# Shaping a minibinder against a Campylobacter pyridoxal-5'-phosphate-dependent protein

A phenylalanine stands out on a helical face of the target, a pyridoxal-5'-phosphate-dependent protein from Campylobacter. Aliphatic, aromatic and charged side chains surround it, with strands and loops completing the site. The binder is a helical miniprotein of 65 residues.

Target sequence: MAAKTFSAVDILSIIDLEIAFIKRYKNVKDYAKNLSLIYFSLPNSKEYGEIFEKILRQTDVVIRENEHYVVVLHGTNERGASELLTGIQEFLNAEPIDLVVTYPKDGKDAKELAIKLQDEIKDNYGVLLEMLVNQDKFEVFESII

Starting binder: SLENKSEDEVMEIFRRIHRRIVENAESPRAEESVEQFAARVFDYLESLDEERRKELIRLLVEMLQ

A model of the two together, with the target as the first chain:
Amino acid sequence: MAAKTFSAVDILSIIDLEIAFIKRYKNVKDYAKNLSLIYFSLPNSKEYGEIFEKILRQTDVVIRENEHYVVVLHGTNERGASELLTGIQEFLNAEPIDLVVTYPKDGKDAKELAIKLQDEIKDNYGVLLEMLVNQDKFEVFESII
Amino acid sequence: SLENKSEDEVMEIFRRIHRRIVENAESPRAEESVEQFAARVFDYLESLDEERRKELIRLLVEMLQ
């Protein structure tokens, strides 16, 4: 019952697909209306991998860039995402920075959500994540053939 | 050309996933919720190599819009 793991080059595509499902099935009772993105860092992350498998759902998506993690939380509003992030930060003895980006509040598509998330990561941690800013370069290069 | 699988086999897999999305978007089956169908799509995508995953996601997003 582990969260799905995708590579960094997939993050925008996966988010866009989640949003496409939400839009298509907006009138279906009990289907997700939101998704949220959270960010955290795990120095020495191999010690914590097993615990994140236990607290994340099989509908959640984990993407890692070195020690940095971005999680796509399916069907999770801003409050639910903030509560989960706070719990993770407390477990890690990390500073409680409420850094959550939520569809549709914070953007209409993956690109807008990623820009907002990266801006907040930069403002709070001084970190630039290639998975959030360089995706277009990989897509263009591989599509030429 | 593609290794391990013939081009026809790959394209049939894509058509099968595409057909299921269309069927569920218009008339979801009583035995499978939209959440369960979406979960199967993401499970299948996780099993694909990067090139095929990107192409299938593009097709899926187009059909869902």

All structures and binding outcomes here come from computational prediction, and none is measured in an experiment. Each step makes one replacement in the reference, meaning the best design so far, and is compared with it.

## Step 1: Lys54 to Arg

What does Lys54 to Arg do in the binder's third helix?

Prediction: Binding is expected to stay about the same. Lys54 only grazes the target's Asp10, Phe138 and Glu139, and arginine similarly brushes Val9 and Glu142. Both side chains are long and positive, which probably makes them interchangeable at this acidic rim. The starting design remains the reference.

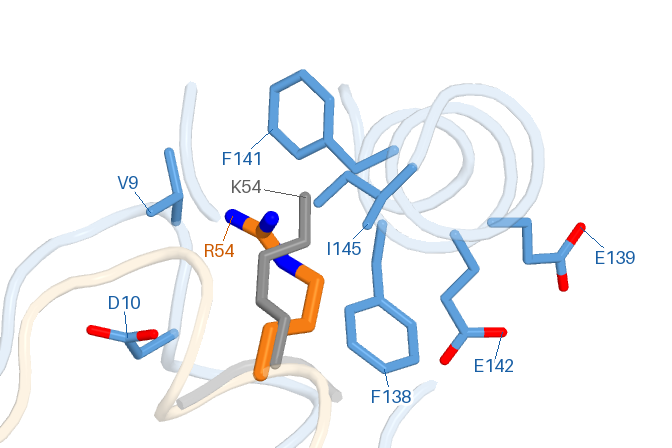
Lys54 to Arg near the target's Val9, Asp10, Glu139 and Glu142, with the old side chain gray, the new one orange and target residues blue. Here and below, any dashes link polar atoms that lie close in one sampled model; only those that persist from model to model count as bonds in the text.

## Step 2: Phe42 to Ile

How does the binder's second helix respond to Phe42 to Ile?

Prediction: The modelled interface deteriorates sharply. Phe42 lies against the target's Lys4, Ile14, Leu17, Glu18 and Phe21, whereas the isoleucine variant has no reliable placement. Isoleucine is also hydrophobic, but it branches right beside the backbone, a shape that may fit this spot poorly. The replacement is dropped.

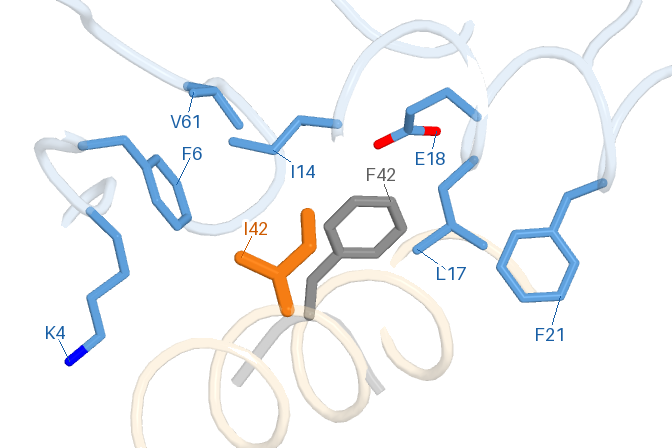
Phe42 to Ile among the target's Phe6, Ile14, Leu17, Glu18 and Phe21.

## Step 3: Ala25 to Ser

What follows from Ala25 to Ser, in a loop of the binder?

Prediction: Computed affinity is essentially unchanged. Ala25 rests on the target's Tyr25, while the more polar serine finds no lasting partner. Elsewhere, binder Phe42 gains contact with target Phe6, and binder Glu35 loses its hydrogen bonds to target His74 and the Ala32 backbone. These shifts may offset each other, and the reference stands.

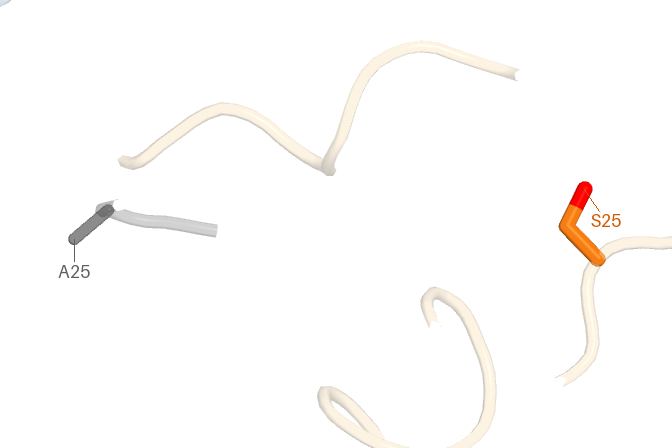
Ala25 to Ser, with the old binder laid onto the new pose and no target residue near enough to draw.

## Step 4: Arg53 to Lys

What is the effect of Arg53 to Lys in the binder's third helix?

Prediction: The variant is predicted to bind far worse. Arg53 leans on the target's Phe6 and forms a salt bridge with Asp10, and with lysine the binder's position becomes uncertain. Since the charge is preserved, arginine's reach and flat guanidinium group are probably what count. Arg53 stays.

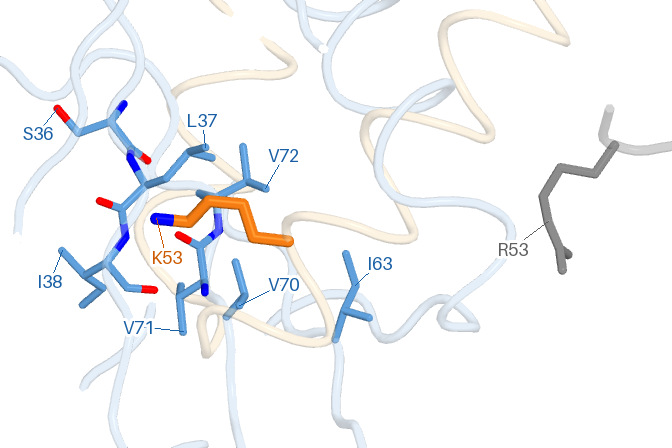
Arg53 to Lys superimposed on the earlier pose, with the target's Leu37, Ile38, Ile63 and Val71.

## Step 5: Leu45 to Gln

How does Leu45 to Gln fare in the binder's second helix?

Prediction: Predicted binding is much weaker. Leu45 sits against the ring of the target's Phe6, and the glutamine variant yields no dependable complex. Glutamine is similar in size, but its amide needs hydrogen-bond partners that this nonpolar surface is unlikely to supply. Leucine is retained.

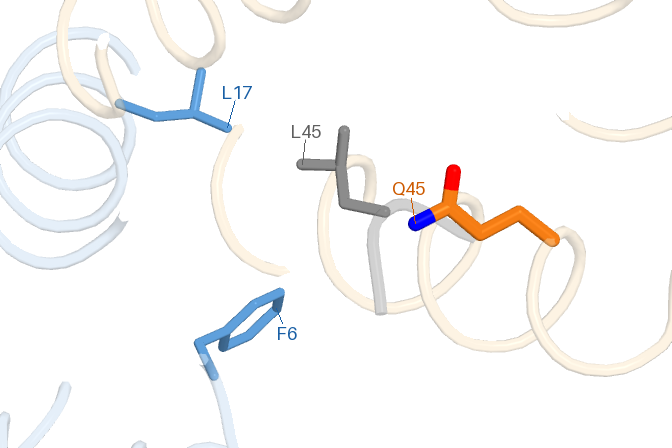
Leu45 to Gln superimposed on the earlier pose, beside the target's Phe6 and Leu17.

## Step 6: Leu45 to Arg

What about Leu45 to Arg at the same binder position?

Prediction: Predicted affinity is far lower. Leucine's contact with the target's Phe6 again gives way to an uncertain pose. Arginine can stack on aromatic rings, but burying its charge is costly, and both replacements suggest that this position needs a nonpolar side chain. The reference is unchanged.

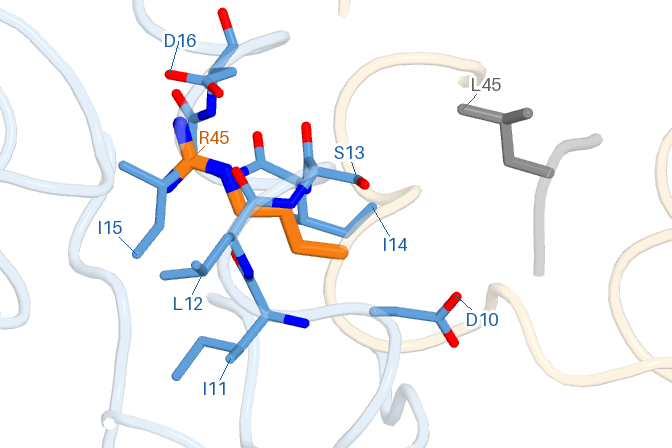
Leu45 to Arg superimposed on the earlier pose, with the target's Asp10, Ser13, Ile14 and Asp16.

## Step 7: Lys54 to Val

Where does Lys54 to Val leave the binder?

Prediction: The modelled interface deteriorates. The light touches of Lys54 on the target's Asp10, Phe138 and Glu139 hardly explain why the valine variant cannot be placed with confidence. Given that arginine is tolerated, the loss of positive charge or valine's weaker preference for helices may be responsible. Lys54 is kept.

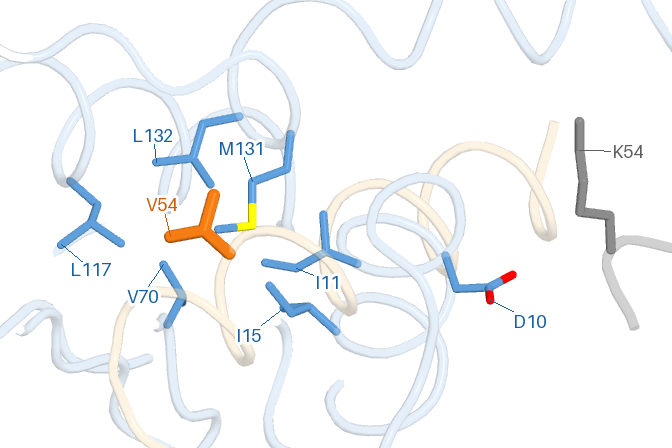
Lys54 to Val superimposed on the earlier pose, with the target's Asp10, Ile11, Ile15 and Met131.

## Step 8: Ile57 to Thr

What happens with Ile57 to Thr in the binder's third helix?

Prediction: Binding is computed to be much weaker. Ile57 covers the target's Ser13 and Leu17, while the threonine variant has no trustworthy pose. Threonine keeps the branching but is shorter and carries a hydroxyl, so it probably shields Leu17 less well. The replacement is set aside.

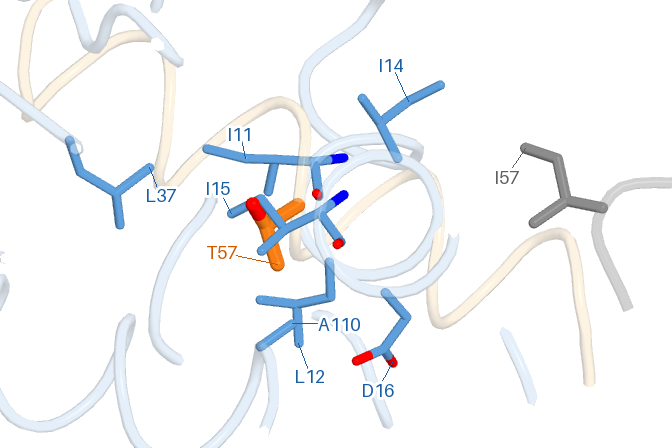
Ile57 to Thr superimposed on the earlier pose, with the target's Ile11, Leu12, Ile14 and Ile15.

## Step 9: Asp43 to Pro

How does Asp43 to Pro affect the binder's second helix?

Prediction: This design is predicted to bind much worse. Asp43 forms a salt bridge with the target's Lys4, and no convincing arrangement emerges with proline. Proline removes the negative charge and also the backbone hydrogen that a helix relies on, so either loss could contribute. Aspartate remains.

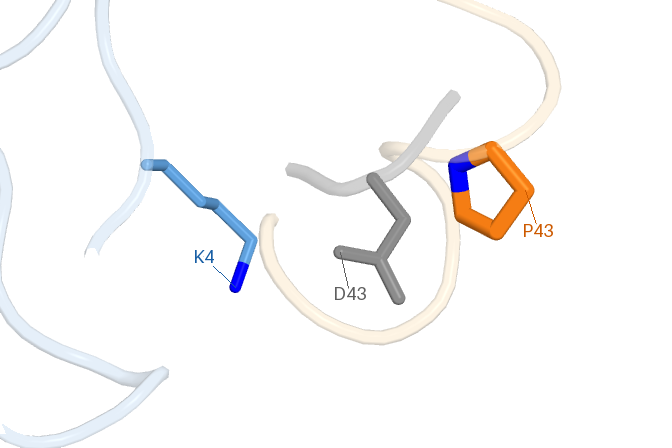
Asp43 to Pro superimposed on the earlier pose, next to the target's Lys4.

## Step 10: Leu60 to Glu

What comes of Leu60 to Glu in the binder's third helix?

Prediction: The modelled interface deteriorates severely. Leu60 meets the target's Leu17, whereas the glutamate variant docks only uncertainly. A carboxylate against this greasy patch would likely give up water with little in return. The reference keeps its leucine.

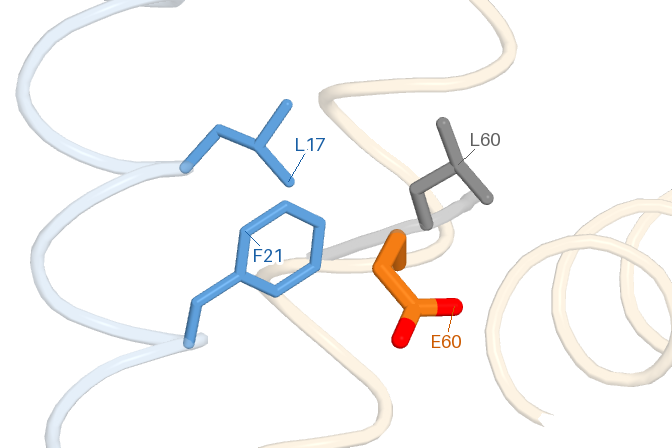
Leu60 to Glu beside the target's Leu17 and Phe21.

## Step 11: Val61 to Leu

What does the binder's Val61 to Leu change?

Prediction: Predicted affinity is lower. The binder's Val61 fits against the target's Leu17 and Ala20, and leucine leaves the pose in doubt. Both residues are hydrophobic, so the longer side chain may simply crowd a close approach between helices. Valine stays in place.

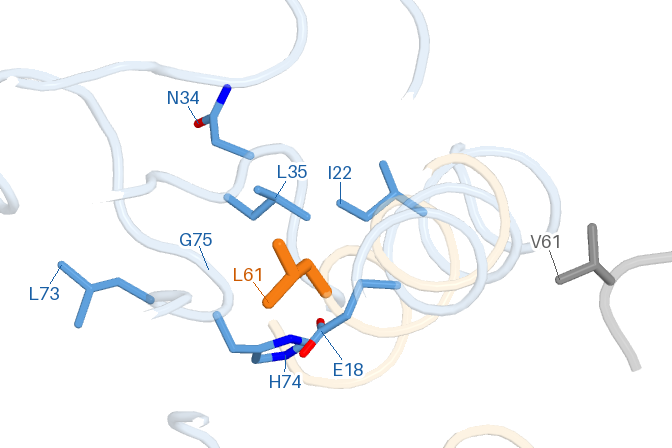
Binder Val61 to Leu superimposed on the earlier pose, with the target's Glu18, Ile22, Leu73 and His74.

## Step 12: Ala38 to Val

How does Ala38 to Val fare in the binder's second helix?

Prediction: The modelled interface improves greatly. Ala38 touches the target's Phe21, and valine holds that contact while reaching Tyr31, plausibly filling spare room between the rings. Elsewhere, binder His18 now lies against target Tyr25 and hydrogen-bonds to it, while binder Val61 loses touch with target Ala20. This design becomes the reference.

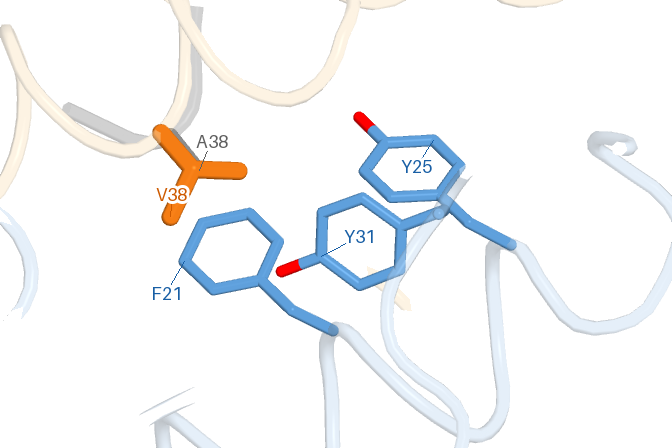
Ala38 to Val with the target's Phe21, Tyr25 and Tyr31.

## Step 13: Glu31 to Ala

What is the effect of Glu31 to Ala, also in the binder's second helix?

Prediction: Predicted binding is stronger. Glu31 has no stable partner on the target, but alanine nestles against Asp30 and Tyr31. Removing a long acidic side chain near Asp30 may ease repulsion and allow a closer fit.

Other contacts shift too. Binder Phe37 meets target Phe21, binder Val38 trades target Tyr31 for His74, and binder Phe42 trades target Lys4 for Val61. Binder Glu35 loses its hydrogen bond to the backbone of target Ala32. Ala31 joins Val38 in the reference.

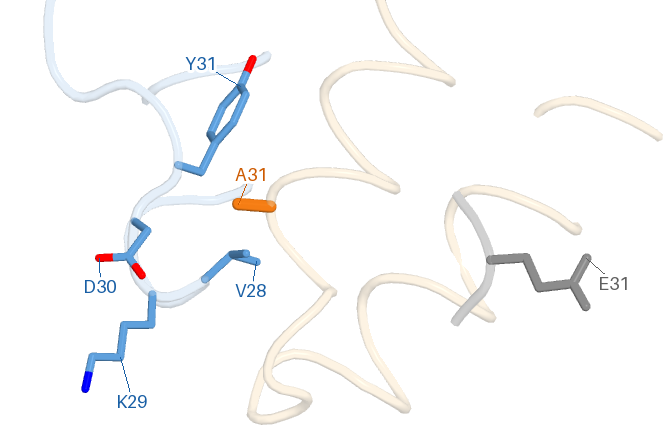
Glu31 to Ala, with the old binder laid onto the new pose, beside the target's Val28, Lys29, Asp30 and Tyr31.

## Step 14: His18 to Ser

What follows from His18 to Ser in the binder's first helix?

Prediction: Computed affinity is far lower. His18 lies against the target's Arg24 and Tyr25 and hydrogen-bonds to the tyrosine. Serine makes no persistent contact, and the binder adopts a different pose. Its hydroxyl can form hydrogen bonds, but it presumably lacks the reach and surface of the ring. His18 is retained.

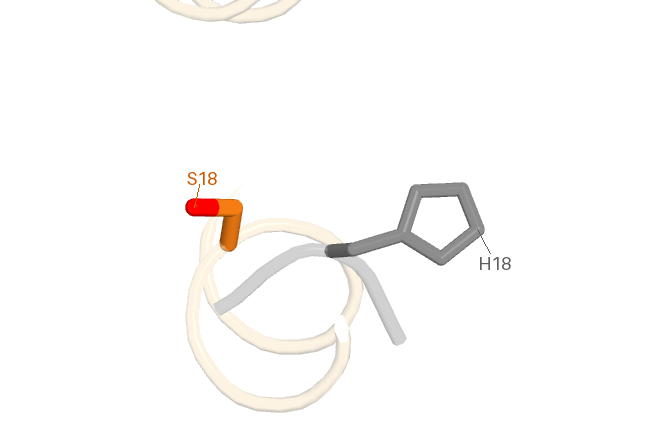
His18 to Ser, with the old binder laid onto the new pose and no target residue within drawing range.

## Step 15: Asp43 to Val

Where does Asp43 to Val leave the binder?

Prediction: Predicted binding is far weaker. In the reference, Asp43 touches the target's Lys4, though without a clear salt bridge, and the valine variant cannot be reliably positioned. Like proline, valine removes a negative charge near that lysine and suits a helix imperfectly, so the two causes remain entangled. Asp43 stays.

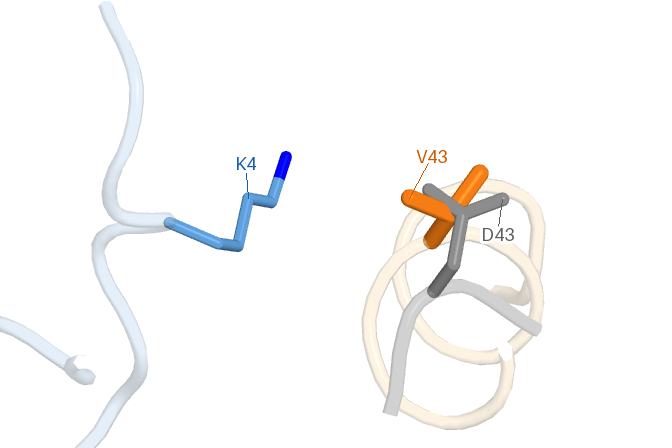
Asp43 to Val next to the target's Lys4.

## Step 16: Phe42 to Leu

How does the binder's second helix respond to Phe42 to Leu?

Prediction: The variant is predicted to bind better. In the reference, Phe42 contacts the target's Phe6, Ile14, Leu17, Glu18 and Val61. Leucine keeps Phe6 and Val61, gives up the others and reaches Thr59, which binder Val38 now also touches.

Leucine, like phenylalanine, branches farther from the backbone than isoleucine does, and its smaller bulk may let the helix settle toward Thr59. Isoleucine was tried in an earlier reference, however, so that comparison is imperfect. Leu42 is carried forward.

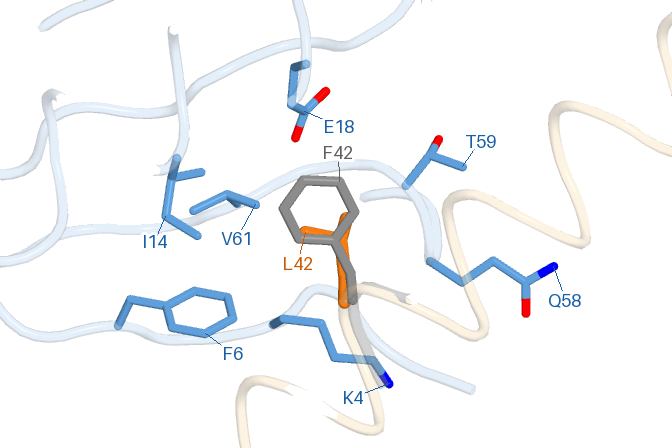
Phe42 to Leu among the target's Phe6, Ile14, Glu18, Thr59 and Val61.

## The resulting design

The best design combines Ala38 to Val, Glu31 to Ala and Phe42 to Leu, all in the second helix. It is predicted to bind far better than the starting design, with a confidently modelled interface.

Final binder: SLENKSEDEVMEIFRRIHRRIVENAESPRAAESVEQFVARVLDYLESLDEERRKELIRLLVEMLQ

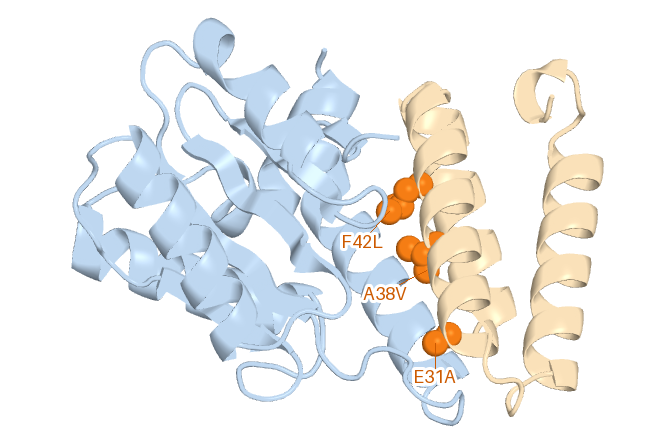
The whole final complex, with the target pale blue, the binder pale orange and the side chains that differ from the start as orange spheres.

## What this target wants from a binder

The predictions favor well-fitted hydrophobic side chains over the target's Phe6, Leu17 and Phe21. On the binder's second helix, that means valine at 38 against Phe21 and leucines at 42 and 45 against Phe6. On the third, Ile57, Leu60 and Val61 cover Leu17. Binder Phe37, Val41 and Leu64 also meet Phe21, though no step tests them.

Around this core, the predictions favor binder Arg53 paired with target Asp10, binder Asp43 with target Lys4, and binder His18 with target Tyr25. A small residue suits binder position 31, facing the target's Asp30 and Tyr31, while position 54 accepts lysine or arginine.

The models argue against polar or charged side chains at binder positions 45, 57 and 60, proline or valine at 43, valine at 54, and serine at 18. Even conservative replacements call for care, since lysine at 53, isoleucine at 42 and leucine at 61 each preserve the general chemistry yet weaken predicted binding.